The target is an acyl-ACP thioesterase-like C-terminal domain-containing protein from Sulfurimonas sp.

Target sequence: MDVNEKIDPITKGIYHKEFHVNRFDIDTYQHVNNIRYLQWMTESIPDDIADHYFMQSLNGRFINEAQQNDVMISCTNPLDEPGHFEHSIRSGNEGHFCAAARTIWKKKV

Starting binder: GTKFDAELDEDGILHIIGVDDDGNETRLAAKFKKVDDDLVFSMIFRPKIPSSELIFSLRDEAMIYYENNLLHVLFQ

Predicted starting complex, target first:
């Protein structure tokens, strides 16, 4: 498991979705649960991949924390290797990146 | 629902184990490291259950966040 590489966030995605940061996403100490970023990335994967593949690995970084009532813009692009994707999550309100990642998906057997 | 448990091993890898009501087990192995101001992570899924389903179940049962140079992992 390599935790020394900082993955660069993509600025544009062929696939993208928007997610509102609501009170349920924020803990009692005003922190967004980082699992929400993983969920938002997963939901930007095309349906035919999500229906027939499973995520084998996820490598990335959490950069800046999302704020309540922000809109998260989840962008996803396929990479050259089949089942490999790159992702970013950015603030719609402020424009900064909150997370960046690469995922590897394998076909379900 | 799915019951979650976690274990940190001697190599600094966090193992999250989910067991559903039917006894099916799924595992997530994760490593985290602070690099400058960012929290870098690597995760490997060992699915008997689709990874999106594990993430969906985990989001309601656990919190992961970084504060004061510490990684916080909380289960409910």
């Amino acid at each position: 498991m390599d935790v020394n590489e900082k993955i660069d966030p993509i600025t544009k995605g062929i696939y993208h979705k928007e997610f509102h940061v609501n009170r349920f996403d924020i803990d009692t100490y005003q922190h967004v649960n980082n699992i929400r970023y993983l969920q938002w990335m997963t939901e930007s994967i095309p349906d035919d991949i999500a229906d027939h593949y499973f995520m084998q690995s996820l490598n990335g970084r959490f950069i800046n924390e999302a704020q309540q009532n922000d809109v998260m813009i989840s962008c996803t692009n396929p990479l050259d290797e089949p089942g490999h994707f790159e992702h970013s999550i950015r603030s719609g309100n402020e424009g900064h990146f909150c997370a960046a990642a690469r995922t590897i998906w394998k076909k379900k057997v | 629902g799915t019951k979650f448990d976690a274990e940190l091993d001697e190599d600094g890898i966090l193992h999250i184990i989910g067991v559903d009501d039917d006894g099916n087990e799924t595992r997530l192995a994760a490593k985290f490291k602070k690099v400058d101001d960012d929290l870098v992570f690597s995760m490997i899924f060992r699915p008997k259950i689709p990874s999106s389903e594990l993430i969906f179940s985990l989001r309601d049962e656990a919190m992961i966040y970084y504060e004061n140079n510490l990684l916080h992992v909380l289960f409910q």

All structures and effects on binding here are computational predictions, not measurements.

## Step 1: S52N+R59M

S52N+R59M scored above the starting binder. Both positions lay in the binder's helix. Ser52 had only grazed target Thr42, whereas Asn52 hydrogen-bonded to the backbone of target Ala50, Tyr53 and Met55 and rested against Phe54. Arg59 had hydrogen-bonded to target Gln39 but sat near the like charge of Arg36. Met59 instead nestled among target Ile35, Leu38, Gln39 and Thr42. Added hydrogen bonds and relief from repulsion could each have helped. Both mutations were kept.

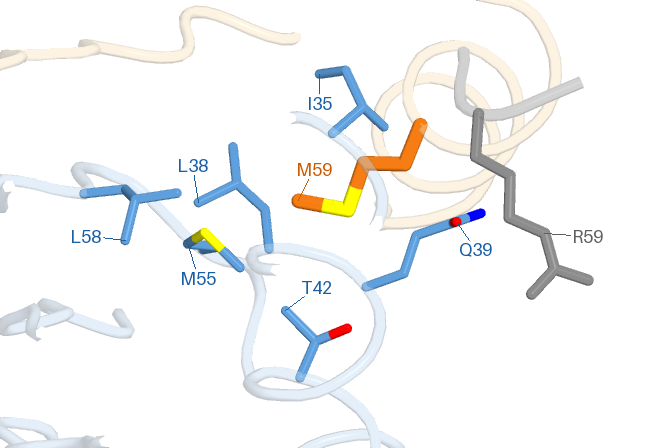
R59M, with the old binder overlaid on the new pose, the old side chain gray, the new one orange, and target residues including Ile35, Leu38, Gln39 and Thr42 blue. Only one of the repeated predictions is pictured each time, with dashes for its possible hydrogen bonds; the text goes by what most predictions agree on, which may be fewer bonds.

## Step 2: K33R

K33R was predicted to be harmless, scoring about level with the best design so far. On the binder's third strand, arginine did what lysine had done, touching target Val3 and hydrogen-bonding to Asn4, as might be expected of two long, positive side chains. Lys33 stayed.

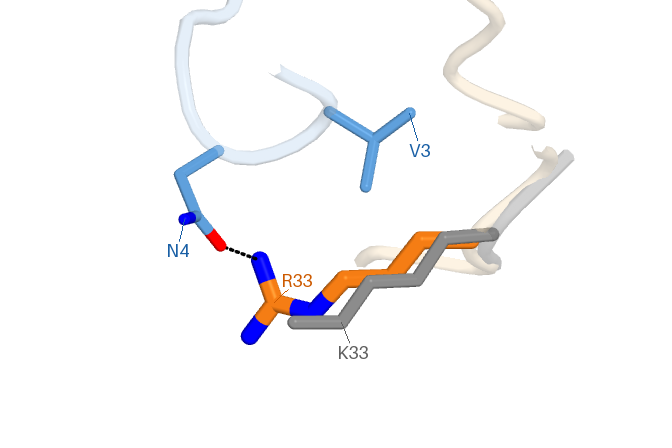
K33R beside target Val3 and Asn4.

## Step 3: D37L

With D37L, the binder scored far below the best design so far, and no reliable bound arrangement emerged. Asp37 had only brushed target Ile63, so its contacts did not explain the drop. It sat in the loop leading into the binder's fourth strand, which paired with the target. Aspartate often suits tight turns, and leucine may have upset this one. Asp37 was retained.

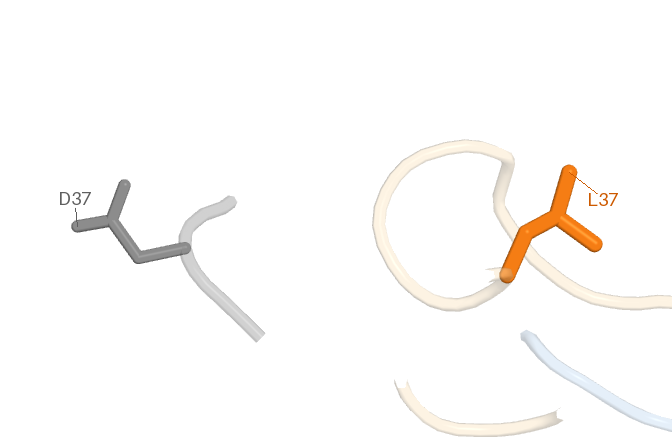
D37L overlaid on the earlier design's pose, with no target residue near enough to draw.

## Step 4: N52Y+I55E

N52Y+I55E was predicted to bind much more weakly than the best design so far. Tyr52 reached target Thr42 and Trp105, hydrogen-bonding to the former, but gave up asparagine's bonds to the target backbone. Ile55 had leaned on target Met55, while Glu55 bonded to that residue's backbone and lay against Phe54. Binder Met59 also lost hold of target Gln39. A bulky ring at 52 or a charge beside greasy residues could have been responsible, and neither was kept.

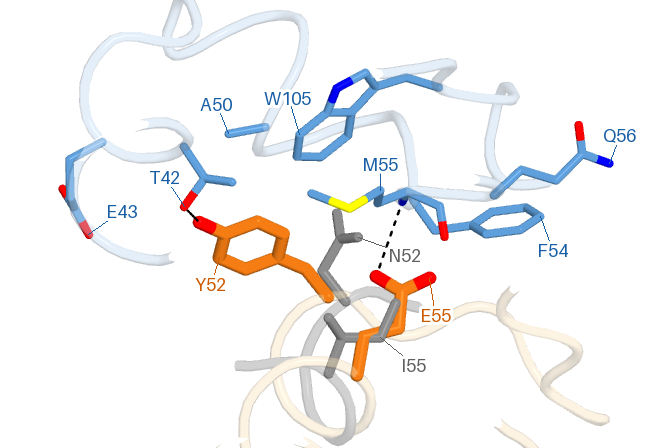
N52Y+I55E among target residues including Thr42, Phe54, Met55 and Trp105.

## Step 5: V40E

V40E made little predicted difference. On the binder's fourth strand, glutamate preserved valine's contact with target Val3 and also reached Arg61, though without a salt bridge. Meanwhile, binder Ile13, Lys31 and Lys33 lost packing against target Met1 or Val3, so gains and losses may have cancelled. Val40 remained.

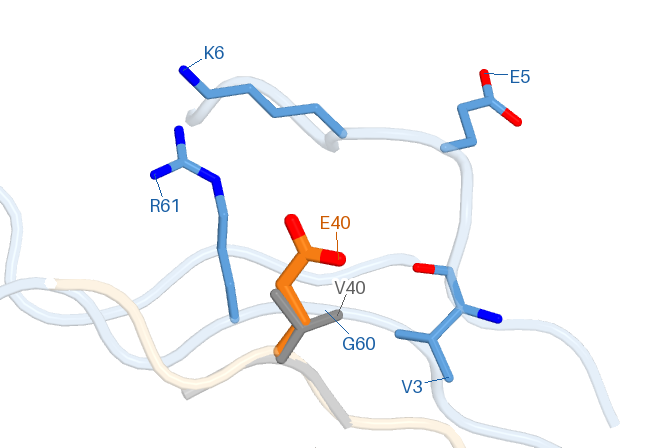
V40E near target Val3, Lys6 and Arg61.

## Step 6: M59R+A62I

The M59R+A62I variant scored below the best design so far. Arg59 again sat near target Arg36, and it lacked methionine's contacts with Ile35, Leu38 and Thr42. Ile62, also in the helix, made the same backbone hydrogen bond to target Asn33 as alanine had. Together with step 1, this suggested that an uncharged, greasy residue suited position 59, although neither step changed it alone. Both mutations were dropped.

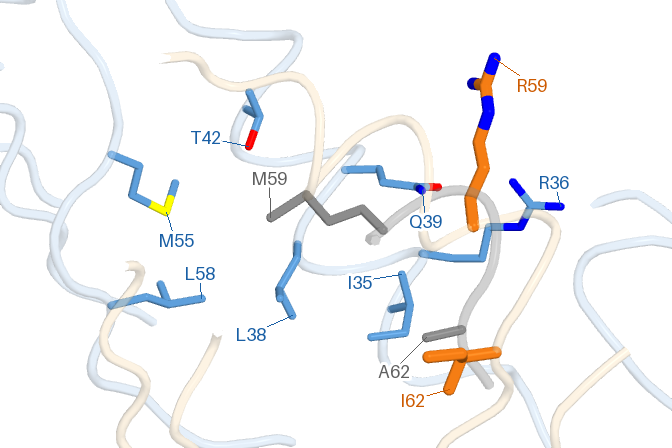
M59R+A62I with target residues including Ile35, Arg36, Leu38 and Gln39.

## Step 7: I13M+I44L

I13M+I44L was predicted to be harmless but no improvement. Both isoleucines, on the binder's second and fourth strands, had touched target Met1. Met13 still did, while Leu44 lay against target Gln56 instead. This edge of the interface seemed tolerant of similar hydrophobic side chains, and the isoleucines stayed.

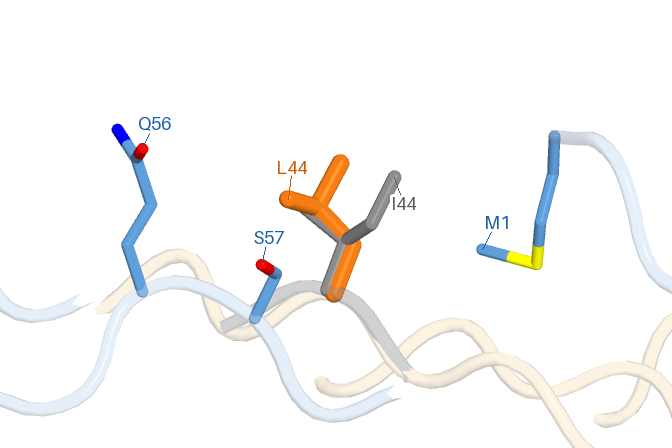
I44L beside target Met1, Gln56 and Ser57.

## Step 8: F41N+E67D

F41N+E67D was predicted to be very harmful, and the model could not place the binder with confidence. Phe41, on the fourth strand, had paired with the backbone of target Gly60 and packed against Leu38, Leu58, Phe62 and their neighbours. Glu67, in the helix, had touched only target Tyr29. A small, polar asparagine would fill that hydrophobic patch poorly, making F41N the likelier cause, though it was not tried alone. Neither mutation was kept.

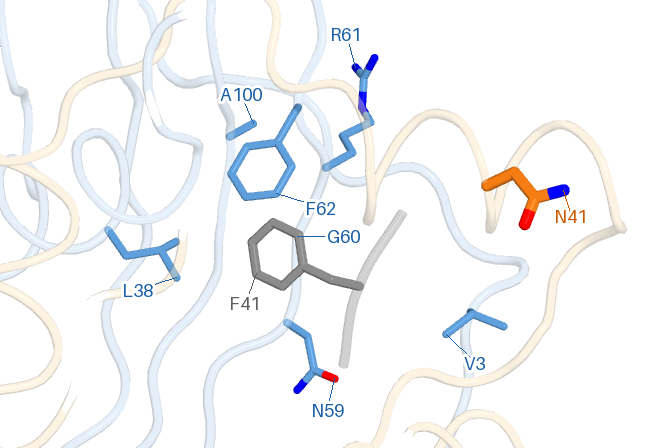
F41N overlaid on the earlier design's pose, near target Leu38, Gly60 and Phe62.

## Step 9: S42K+S57D

S42K+S57D was predicted to bind more tightly than the best design so far. Ser42, on the fourth strand, had touched target Met1 and hydrogen-bonded to Asn59. The longer lysine lay along target Asp2, Val3 and Asn59 and bonded to the backbone of Asp2, perhaps steadying the target's N-terminal stretch. Helix position 57 had no lasting target contact before or after. The contacts pointed to Lys42, but an indirect effect of Asp57 remained possible. Both were carried forward.

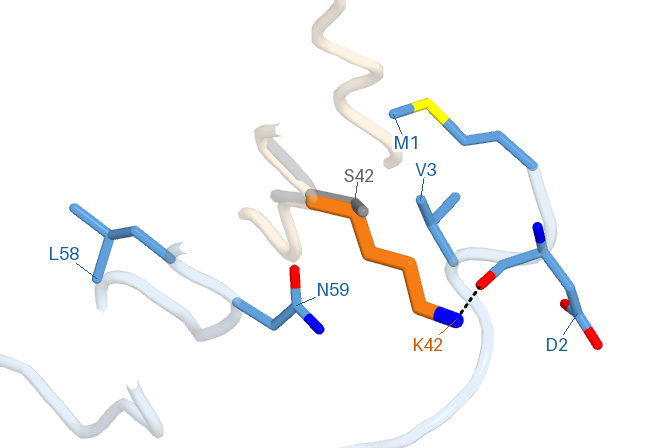
S42K with target Met1, Asp2, Val3 and Asn59.

## Step 10: F45W+A62V

F45W+A62V scored far below the best design so far. Phe45, further along the fourth strand, had packed against target Met55 and Gln56. Tryptophan kept the backbone pairing and packing with Gln56 but lost Met55, while Val62 retained alanine's backbone bond to target Asn33. Binder Lys42 lost its bond to target Asp2, and binder Met59 left Thr42. The larger ring may have fitted badly, or valine, a poorer helix former than alanine, may have disturbed the helix. Both were discarded.

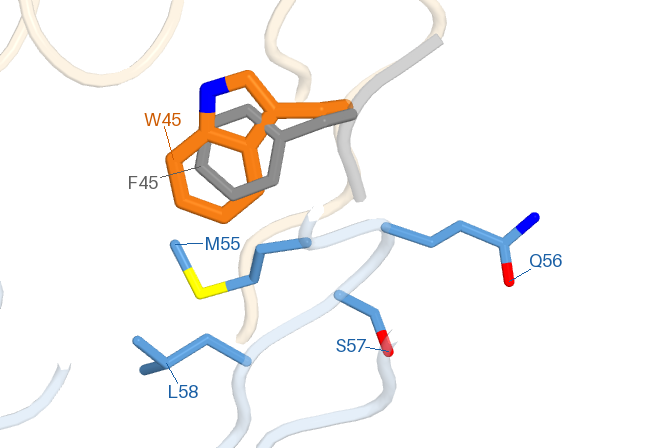
F45W beside target Met55, Gln56 and Leu58.

## Step 11: F45K+Q76R

Predicted binding was much weaker with F45K+Q76R, which yielded no dependable model of the complex. Gln76, the binder's last residue, had made no consistent target contact, so suspicion fell on replacing the ring beside target Met55 with a charged, flexible chain. Both substitutions at 45 fitted a preference for phenylalanine, though each came with a second mutation. Phe45 and Gln76 stayed.

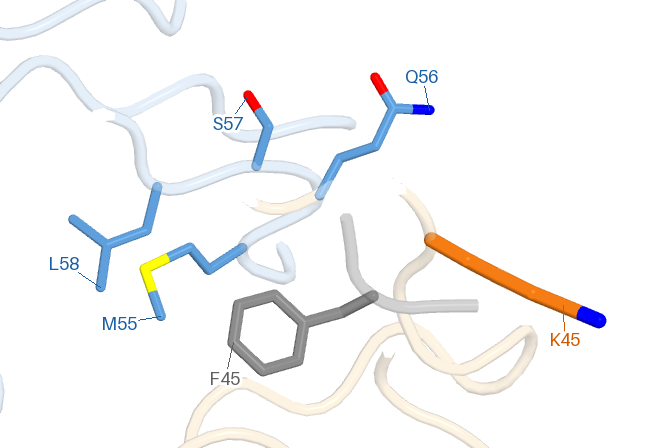
F45K overlaid on the earlier design's pose, near target Met55, Gln56 and Leu58.

## Step 12: L39M+M63R

L39M+M63R was predicted to be strongly harmful. On the fourth strand, Met39 reproduced leucine's backbone pairing and packing with target Phe62. In the helix, Arg63 kept methionine's contact with target Asn33 and added Asp27. Elsewhere, binder Asp38 lost packing on target Lys6, Phe41 on target Asn59, and Lys42 its bond to target Asp2, while a few contacts appeared in and near the helix. These shifts did not clearly explain so large a drop. Neither mutation was adopted.

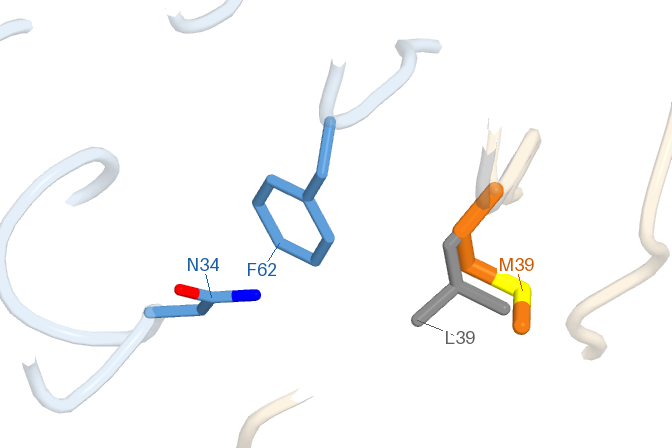
L39M beside target Asn34 and Phe62.

## Step 13: V35L+D38P

V35L+D38P scored well below the best design so far, with no convincing bound structure. Val35, on the third strand, had touched target Lys6. Asp38, at the start of the fourth, had formed salt bridges with target Lys6 and Arg61. Proline removes that charge and a backbone NH, and it fits poorly in most strands. It was the more plausible cause, though Leu35 could have contributed. Both were dropped.

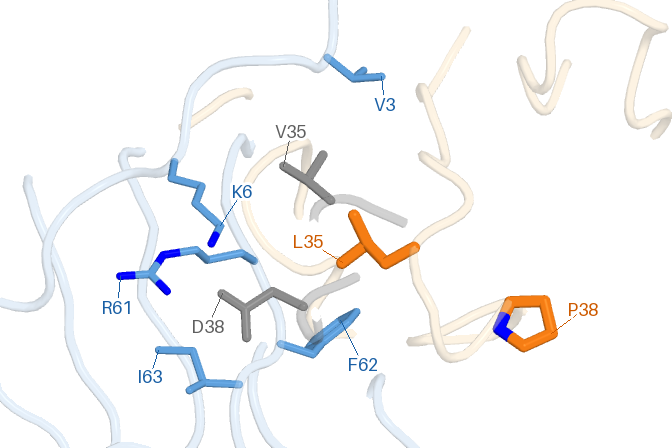
V35L+D38P overlaid on the earlier design's pose, near target Lys6, Arg61 and Ile63.

## Step 14: H72L

H72L scored above the best design so far. Neither histidine nor leucine at this position, late in the helix, made steady contact with the target, so the effect was presumably indirect. Binder Ile55 gained contact with target Phe54, and binder Phe56 with target Thr42 and Met55, while Asp38 and Phe41 shed some packing. Leucine favors helices and may have helped this one settle against the target. It was kept.

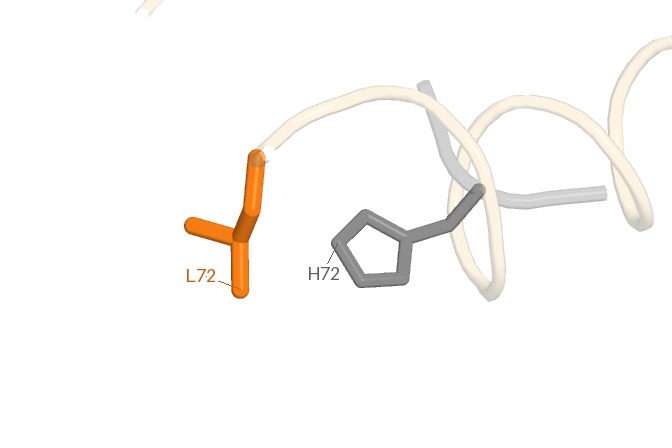
H72L, with the old binder overlaid on the new pose and no target residue near enough to draw.

## Step 15: V40K+F41I

V40K+F41I was predicted to bind far more weakly, and the binder's placement became uncertain. Val40 had touched target Val3, and Phe41 had covered target Leu38, Leu58, Gly60 and Phe62. Isoleucine is hydrophobic but lacks the ring's reach, so, as in step 8, that patch may have been underfilled. Position 40 had tolerated glutamate, but lysine could have been repelled by target Lys6 and Arg61. Neither mutation was kept.

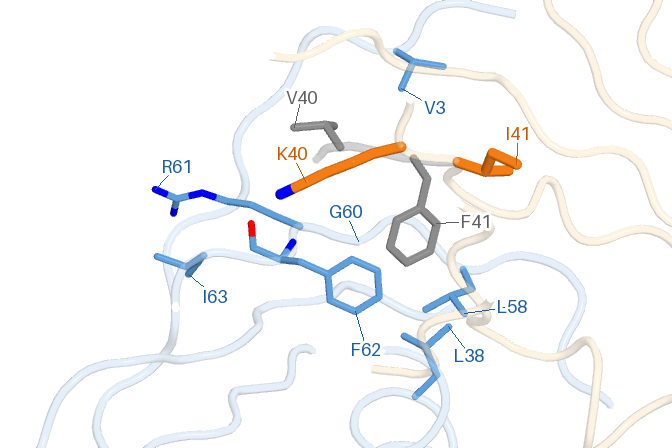
V40K+F41I overlaid on the earlier design's pose, near target Val3, Leu38, Arg61 and Phe62.

## Step 16: K33V

K33V scored about the same as the best design so far. Valine kept the contact with target Val3 but lost the hydrogen bond to Asn4. Since arginine had also been neutral here, neither that bond nor the positive charge seemed essential. Lys33 stayed.

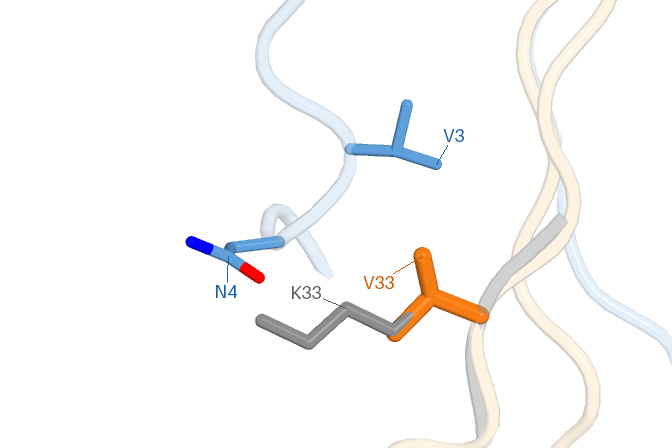
K33V beside target Val3 and Asn4.

## The final design and what the target wants

The best design overall came from step 14 and carried S42K+S52N+S57D+R59M+H72L. It scored far above the starting binder, with a confidently predicted interface.

Final binder: GTKFDAELDEDGILHIIGVDDDGNETRLAAKFKKVDDDLVFKMIFRPKIPSNELIFDLMDEAMIYYENNLLLVLFQ

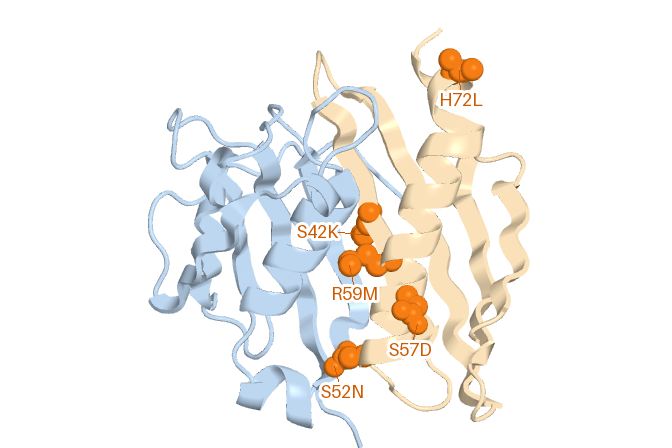
The whole final complex, with the target pale blue, the binder pale orange and the side chains that differ from the start as orange spheres.

The predictions favored a binder strand paired along the target's own, with the backbones of binder Leu39, Phe41, Met43 and Phe45 bonded to target Phe62, Gly60, Leu58 and Gln56, respectively. Phenylalanine looked best suited to 41, over target Leu38, Leu58 and Phe62, and to 45, beside target Met55. An acid at 38 complemented target Lys6 and Arg61, and a long side chain at 42 reached the target's N-terminus.

In the helix, the models favored asparagine at 52 to bond with the target backbone, and hydrophobic residues at 55, 56, 59 and 63 against target Ile35, Leu38, Thr42, Phe54 and Met55. Leu72 was predicted to help without steady target contact, while binder positions 13, 33, 40 and 44 tolerated some variation.

The clearest change to avoid was leucine in place of Asp37. The predictions also argued against replacing Phe41 or Phe45, proline at 38, a positive charge at 59 near target Arg36, and the pairs N52Y+I55E and L39M+M63R, though all of those warnings rested on double mutations.